User: Which surface of the target does this nanobody cover? The target is a PemK-like, MazF-like toxin from an alphaproteobacterial type II toxin-antitoxin system.

Target sequence: MAADVWRYPYLWHCQHGDGDTEGRKARPVAFVAVLPGKAEGTNLFILAITSPQPGRDRVAVGVPEIERRGAGLDAIPLWIIVDEYNHDILESSAYFEPGARIGAFSPSFHKKVMSAFMATVRAGQSKAIPRAD

Starting nanobody: QVQLVESGGGLVQAGGSLRLSCAASGFTFSLHRMGWYRQAPGKQRELVAAISSGGSTDYADFVEGRFTISRGNAKNTVYLQMNSLSVEDTAVYYCATLIALSGYTLEYYWGQGTQVTVSS

A model of the two together, with the target as the first chain:
């Protein structure tokens, strides 16, 4: 299944550790997972898309040119950071504005991103940043 | 299927009041943040007010205390009380909520809108 790309005020793990509760600017993000909950609502697992090449201590997936173009992203090298994520609840979130959807990644690329993300989770290397109370 | 149906619009003189209603069905209303948006001719759609499932409210700056959003979860309805209306409030008013589609996609769902026209 295709995965949406939205502009979203992503909060980095380091910013959250400094006491920030809001991202400074909206940036492109992708959903790695969208899981229905029962009473709590729909859980969103949100990964940042960034243009600087990540440092050696980060786990990331490069965005192929065809996926970058297909999703409507800038014509520069882009990376999806998979060793941290924002956790939000769809129904209660104030962070998804109408018109902020950029595009979508293909099902095959989403599977690649999901596999990389799951590897970080199983290795205990994924940092969760809650956006819901 | 998700449905949002707005009502309560009409023609009103400046300084007057209107109460808008939005009846919702096809999703678990009590869990959802609901929003009122408006679009004047030739302008982009803009947020007016939003209300969380727990009743916390957000208002656009231009509301300046004149409008009140509320919800009746038992009736699956969200309301917008609009007081001290001016000509600048003339627009089609929509209620909206964000819905997860199958897979990893989100979509805003909108009502058909209700016209508010403020005359001098």
């Amino acid at each position: 299944m295709a995965a949406d790309v939205w502009r979203y005020p992503y909060l980095w793990h380091c910013q959250h550790g400094d006491g920030d509760t809001e991202g400074r600017k909206a940036r492109p993000v992708a959903f790695v997972a969208v899981l229905p909950g029962k009473a709590e609502g729909t859980n969103l697992f949100i990964l940042a898309i960034t243009s600087p090449q990540p440092g050696r201590d980060r786990v990331a997936v490069g965005v192929p040119e065809i996926e970058r173009r297909g999703a409507g992203l800038d014509a520069i090298p882009l990376w999806i950071i998979v060793d941290e994520y924002n956790h939000d609840i769809l129904e209660s979130s104030a962070y998804f504005e109408p018109g902020a959807r950029i595009g979508a990644f293909s099902p095959s690329f989403h599977k690649k991103v999901m596999s990389a993300f799951m590897a970080t989770v199983r290795a205990g290397q994924s940092k969760a940043i809650p956006r819901a109370d | 299927q998700v449905q949002l149906v707005e009502s309560g619009g009409g023609l009103v003189q400046a300084g007057g009041s209107l109460r808008l209603s939005c009846a919702a069905s096809g999703f678990t209303f009590s869990l959802h943040r609901m929003g009122w948006y408006r679009q004047a001719p030739g302008k982009q759609r803009e947020l007016v007010a939003a209300i969380s499932s727990g009743g916390s409210t957000d208002y656009a700056d231009f509301v300046e205390g004149r409008f009140t959003i509320s919800r009746g979860n038992a009736k699956n309805t969200v309301y917008l009380q609009m007081n001290s209306l001016s000509v600048e409030d003339t627009a089609v008013y929509y209620c909206a909520t964000l819905i997860a589609l199958s897979g990893y996609t989100l979509e805003y769902y909108w009502g058909q809108g209700t016209q508010v026209t403020v005359s001098s």

Expert: It covers a largely hydrophobic patch around the target's Trp6, Phe31, Leu90, Phe96 and Pro98, along with the N-terminus and the acidic Asp4 and Glu91. The binder's CDR3 supplies Leu98, Tyr104, Thr105, Leu106 and Tyr108, while CDR1 meets target Glu91. Numbering is sequential along each chain and follows no antibody scheme. All structures and outcomes here are computed, not measured. Each step mutates the template, meaning the best design so far.

User: What does L31D/H32D/L98N do to complex formation?

Expert: Complex formation is predicted to be strongly disfavoured. In the template, binder Leu31 and His32 rest against target Glu91, and binder Leu98 against target Trp6, Leu90 and Phe96. The variant cannot be placed reliably, but acids beside a glutamate and an amide in a greasy patch are both plausible liabilities.

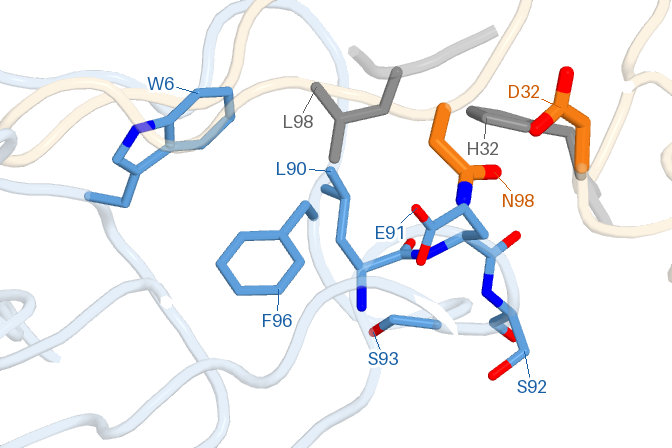
L98N and H32D laid onto the template's pose, with old side chains gray, new ones orange, and target residues including Trp6, Leu90, Glu91 and Phe96 blue. Each close-up shows one of several predicted models, with close polar atoms joined by dashes; the text goes by what most predictions agree on, which may be fewer bonds.

User: Is the nanobody a worse binder after L31R/H32N/A100L?

Expert: Yes, it is predicted to bind far worse. Both CDR1 side chains against target Glu91 change, and binder Ala100, which only grazes target Thr42 and Leu90, grows larger. No dependable arrangement emerges, so the responsible mutation is unclear.

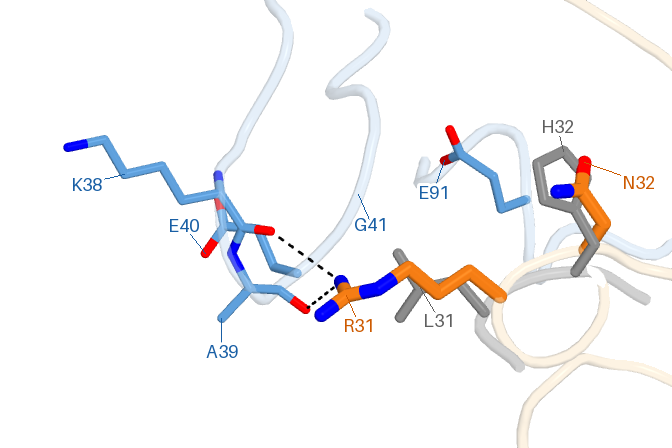
L31R and H32N with the target's Lys38, Ala39, Glu40 and Glu91.

User: Can the L31T/I99L variant out-bind the template?

Expert: No, it is predicted to fall short. Binder Thr31 keeps little of leucine's contact with target Glu91, while position 99 only brushes target Leu90 either way. The shorter side chain at 31 is the likelier cause, though this step does not separate them.

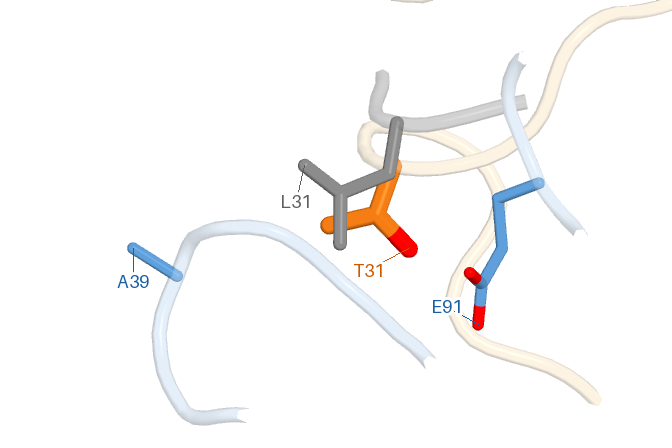
L31T with the target's Ala39 and Glu91.

User: Is binding diminished in the Y104L/Y108H variant?

Expert: Yes, predicted binding is greatly diminished. Binder Tyr104 normally lies among target Met1, Ala3, Ala33, Val34 and His110, and binder Tyr108 covers target Trp6, Phe96, Glu97 and Pro98. The new contacts are uncertain, but shrinking both side chains may give up too much buried surface.

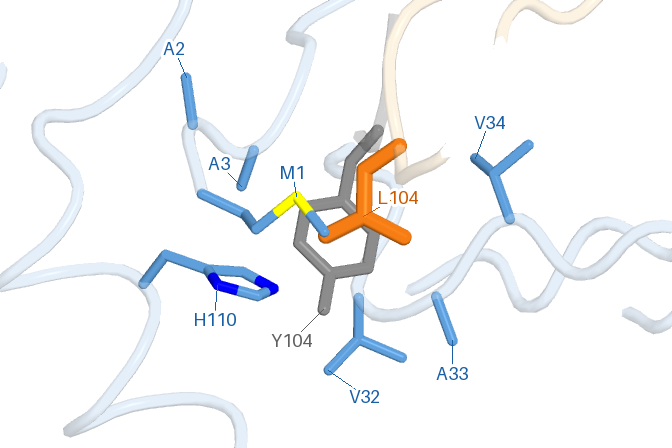
Y104L with the target's Met1, Ala3, Ala33, Val34 and His110.

User: Does L98S/T105R improve binding?

Expert: No, it is predicted to make binding much worse. Binder Leu98 sits against target Trp6, Leu90 and Phe96, and binder Thr105 against target Asp4. A small, polar serine seems a poor match for that hydrophobic cluster, but without a trustworthy structure the arginine cannot be cleared.

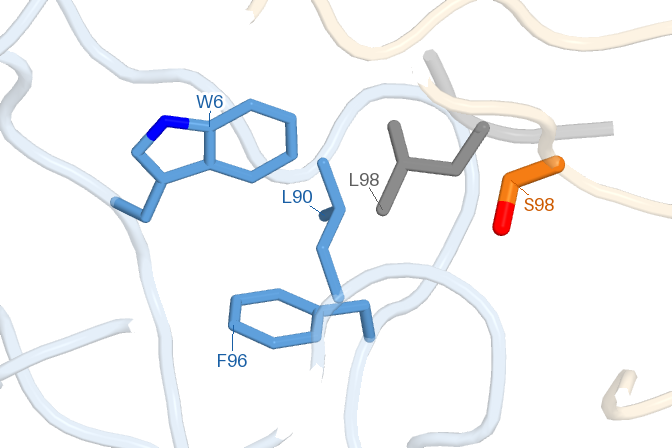
L98S with the target's Trp6, Leu90 and Phe96.

User: Would you expect R33L/Y108N to destabilise the complex?

Expert: Yes, severe destabilisation is expected. In the template, binder Arg33 pairs its backbone with target Glu91 and leans on Ala94, while binder Tyr108 hydrogen-bonds to the backbone of target Phe96. The variant has no reliable placement. Asparagine probably cannot replace the ring's broad contact, though either mutation could be responsible.

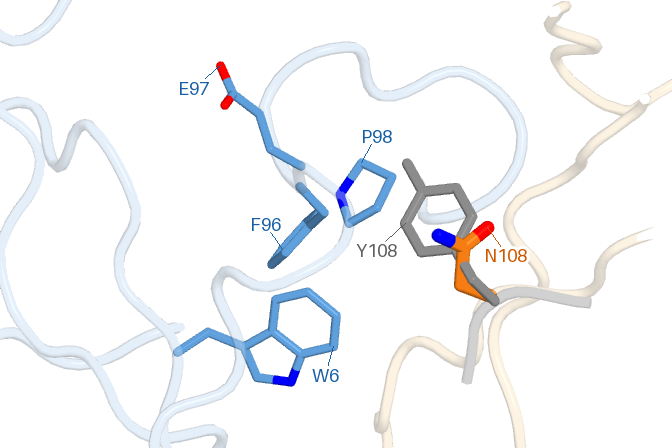
Y108N laid onto the template's pose, with the target's Trp6, Phe96, Glu97 and Pro98.

User: Predict the effect of I99L/Y104F on complex formation.

Expert: It is predicted to be essentially unaffected, so the starting design remains the template. Binder Phe104 keeps tyrosine's neighbours and its backbone hydrogen bond with target Asp4, and binder Leu99 stays peripheral. This suggests the tyrosine hydroxyl is dispensable.

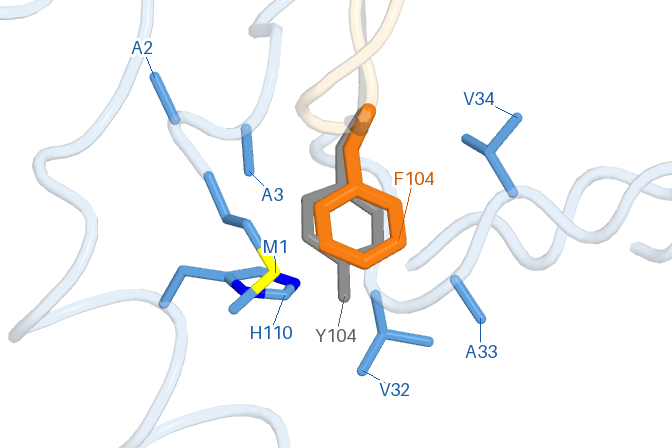
Y104F with the target's Met1, Ala3, Ala33, Val34 and His110.

User: Does R33K/Y104F/Y108W leave a worse binder than the template?

Expert: Yes, predicted binding is worse. Binder Lys33 trades the contacts with target Glu91 and Ala94 for a hydrogen bond to the Ser93 backbone, and binder Leu31 slips off Glu91. Binder Phe104 holds its place, but Trp108 loses tyrosine's hydrogen bond and packing with target Phe96. Either disturbed region could explain the decline.

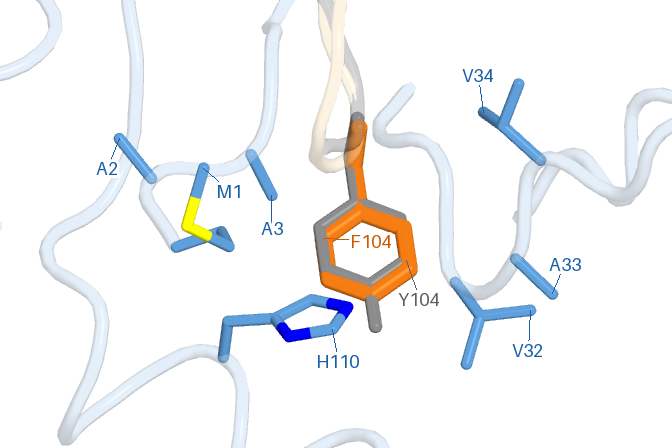
Y104F with the target's Met1 to Ala3, Val32 to Val34, and His110.

User: Can Y104F/T105H out-bind the template?

Expert: Yes, it is predicted to, and it becomes the new template. Where Thr105 simply touches target Asp4, binder His105 hydrogen-bonds to it and also reaches target Arg101. Binder Phe104 adds target Ala2 to its neighbours. The new hydrogen bond is a plausible source of the gain, although neither mutation is tested alone.

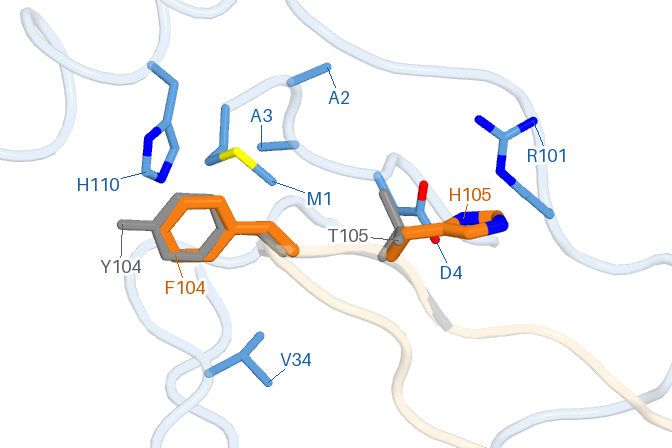
Y104F and T105H with the target's Ala2, Asp4, Val34, Arg101 and His110.

User: Is binding diminished by R33L/G103E?

Expert: Yes, sharply, according to the prediction. Binder Arg33 normally contacts target Glu91 and Ala94, while binder Gly103 skims target Met1 and Val34. The variant's position is unresolved. Losing arginine may unsettle CDR1, or replacing the flexible glycine may strain CDR3.

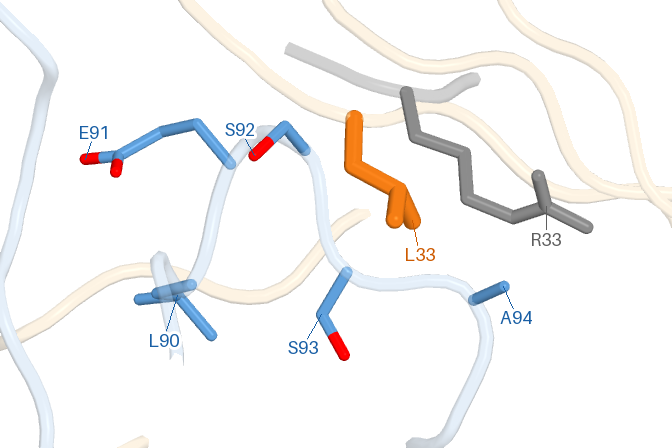
R33L with the target's Leu90 through Ala94.

User: Does S52F improve binding?

Expert: No, it weakens predicted binding. Binder Ser52 in CDR2 has no consistent target contact, whereas phenylalanine reaches target Ser92 and Ala94. However, binder Arg33 loses Ala94 and binder Leu31 loses target Glu91, so the ring seems to displace more useful contacts than it adds.

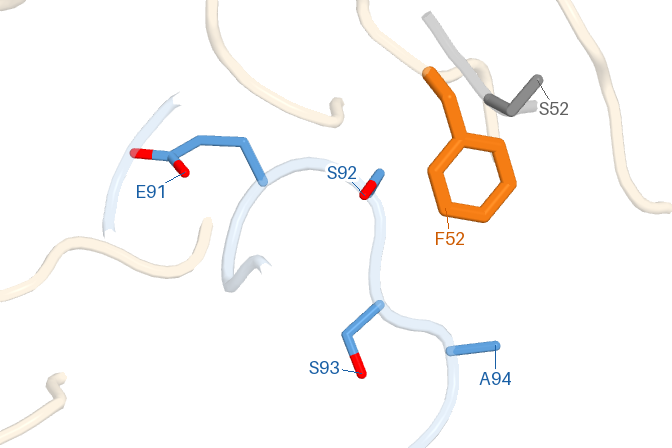
S52F with the target's Glu91, Ser92, Ser93 and Ala94.

User: Would you expect L31A to destabilise the complex?

Expert: Yes, the complex is expected to be less stable. Binder Leu31 lies against target Glu91, whereas alanine hardly reaches Glu91 or Ser92. This lone mutation supports what threonine suggests earlier: position 31 needs enough length to rest against the glutamate.

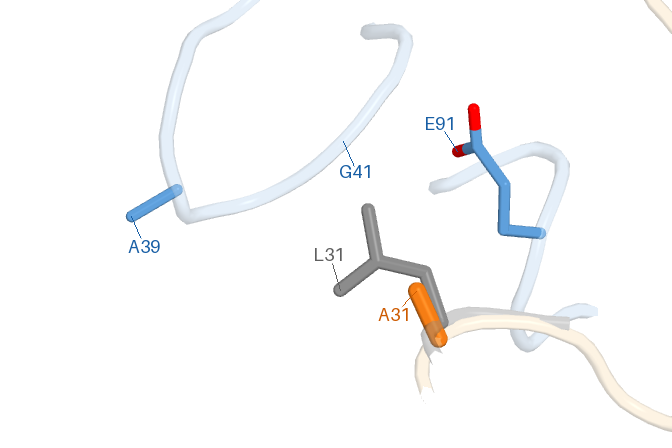
L31A with the target's Ala39, Gly41 and Glu91.

User: How does H32R/H105R/L106W affect complex formation?

Expert: It is predicted to be heavily disfavoured. The binder's histidines contact target Glu91 and Asp4, and its Leu106 nestles among target Trp6, Phe31, Leu44, Leu90 and Phe96. Tryptophan may overfill that pocket, but there is no credible structure to check, and the arginines could contribute.

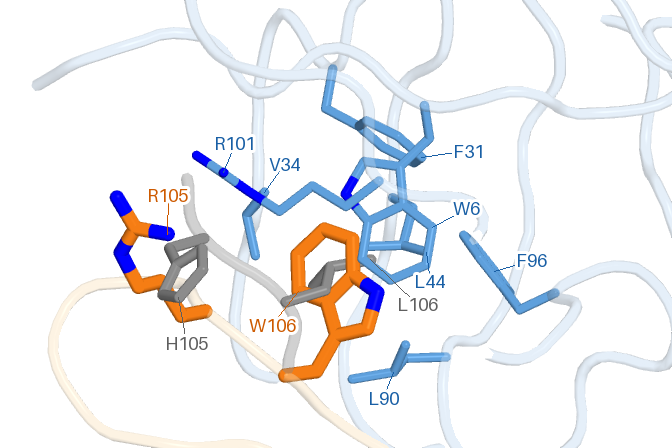
L106W and H105R with the target's Trp6, Phe31, Leu44, Leu90, Phe96 and Arg101.

User: Is the nanobody a worse binder after F104S/Y108H?

Expert: Yes, it is modelled to bind worse. Binder Ser104 makes only glancing contacts, losing the ring's packing and the backbone hydrogen bond with target Asp4. Binder His108 keeps the bond to target Phe96 and exchanges Glu97 for Trp6. The vacated site at 104 looks like the larger loss.

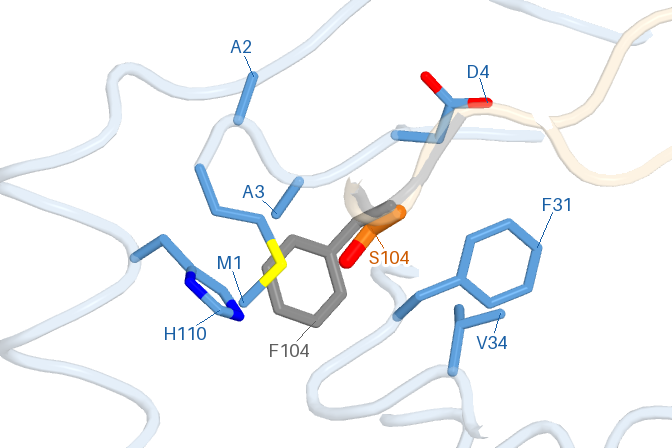
F104S with the target's Met1, Ala3, Asp4, Phe31, Val34 and His110.

User: Can S102T/L106I/Y108W out-bind the template?

Expert: Yes, the prediction says it can, and all three mutations carry forward. Binder Trp108 gives up the hydrogen bond to target Phe96 but spans Trp6, Phe96, Glu97 and Pro98. Binder Ile106 keeps its contacts apart from target Leu44, position 102 still only grazes target Met1, and binder Ala100 now meets target Thr42. Trp108 also appears in the weaker Lys33 variant, so any benefit from its broader ring probably depends on context.

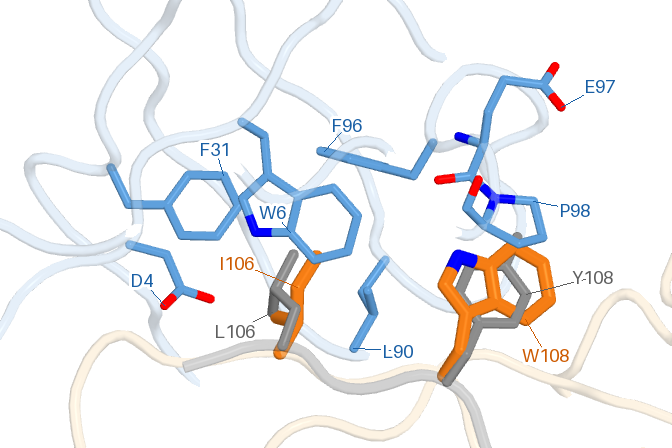
L106I and Y108W with the target's Asp4, Trp6, Phe31, Leu90, Phe96 and Pro98.

User: Is binding diminished in the H105S variant?

Expert: No, predicted binding is enhanced, and this becomes the template. Binder Ser105 retains the hydrogen bond to target Asp4 without histidine's packing, and binder Ala100 loses target Thr42. The contacts do not explain the gain, though a compact side chain may make the bond with less strain.

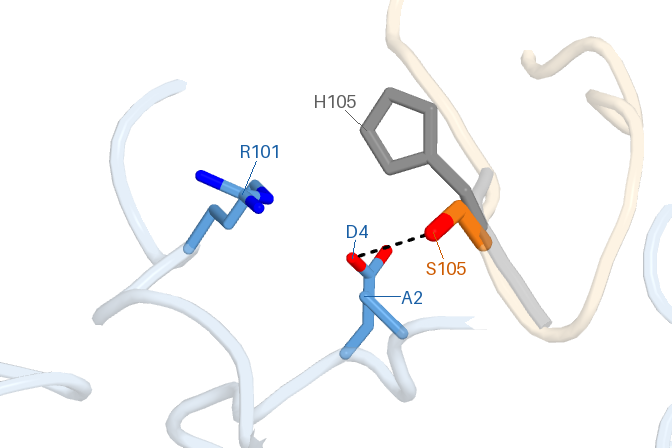
H105S with the target's Ala2, Asp4 and Arg101.

User: Does H32D improve binding?

Expert: No, predicted binding is far worse. Binder Asp32 still lies against target Glu91, but now brings a negative charge close to it. Repulsion is the likely cause, and the effect seems to spread, since binder Trp108 loses contact with target Phe96.

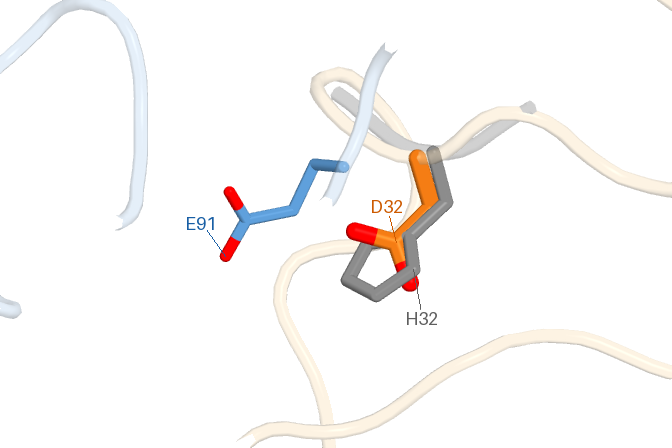
H32D with the target's Glu91.

User: Would you expect H32K/F104V/S105R to destabilise the complex?

Expert: Yes, it is expected to be much less stable. Binder Lys32 touches target Glu91 without forming a salt bridge. Binder Val104 gains target Phe31 but loses Met1 and His110. Binder Arg105 forms a salt bridge with target Asp4, yet approaches the positive target Arg101. That repulsion and the missing ring may together outweigh the new ion pair.

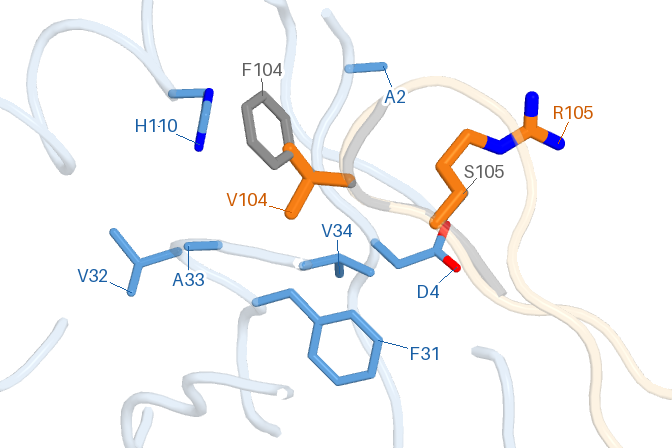
F104V and S105R with the target's Asp4, Phe31, Ala33, Val34 and His110.

User: Which design is best overall, and what does this target want from a binder?

Expert: The best carries S102T/Y104F/T105S/L106I/Y108W. It is predicted to bind far better than the start, with a confidently modelled interface.

Final sequence: QVQLVESGGGLVQAGGSLRLSCAASGFTFSLHRMGWYRQAPGKQRELVAAISSGGSTDYADFVEGRFTISRGNAKNTVYLQMNSLSVEDTAVYYCATLIALTGFSIEWYWGQGTQVTVSS

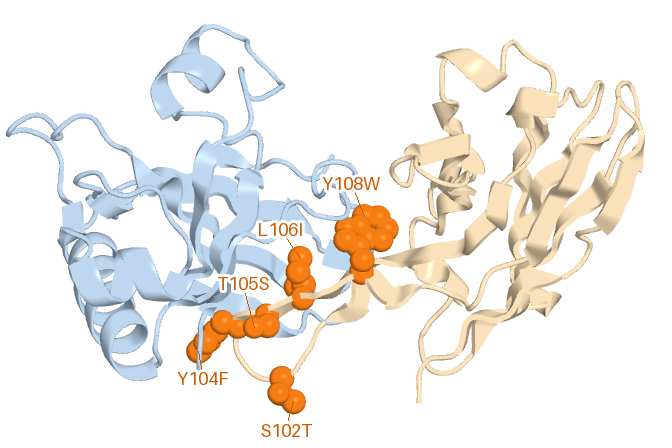
The whole final complex, with the target pale blue, the binder pale orange, and side chains that differ from the start as orange spheres.

The predictions favour a hydrophobic CDR3 face. That means Leu98 against target Leu90 and Phe96, an aromatic ring at 104 between the target's N-terminus and His110, and a branched aliphatic residue at 106 beside target Trp6 and Phe31. A large aromatic at 108 covers target Phe96 to Pro98, with framework Tyr37 and Trp110 also meeting that proline. Target Asp4 takes backbone hydrogen bonds from binder positions 104 and 106, and is best served at 105 by a small, neutral partner, serine.

In CDR1, they favour keeping Leu31, His32 and Arg33 around target Glu91. Single mutations argue against a short side chain at binder position 31, an acid at 32 and a bulky ring at 52. Combined mutations argue, less directly, against replacing Arg33, polar residues at 98, losing the ring at 104, arginine at 105, tryptophan at 106 and smaller side chains at 108.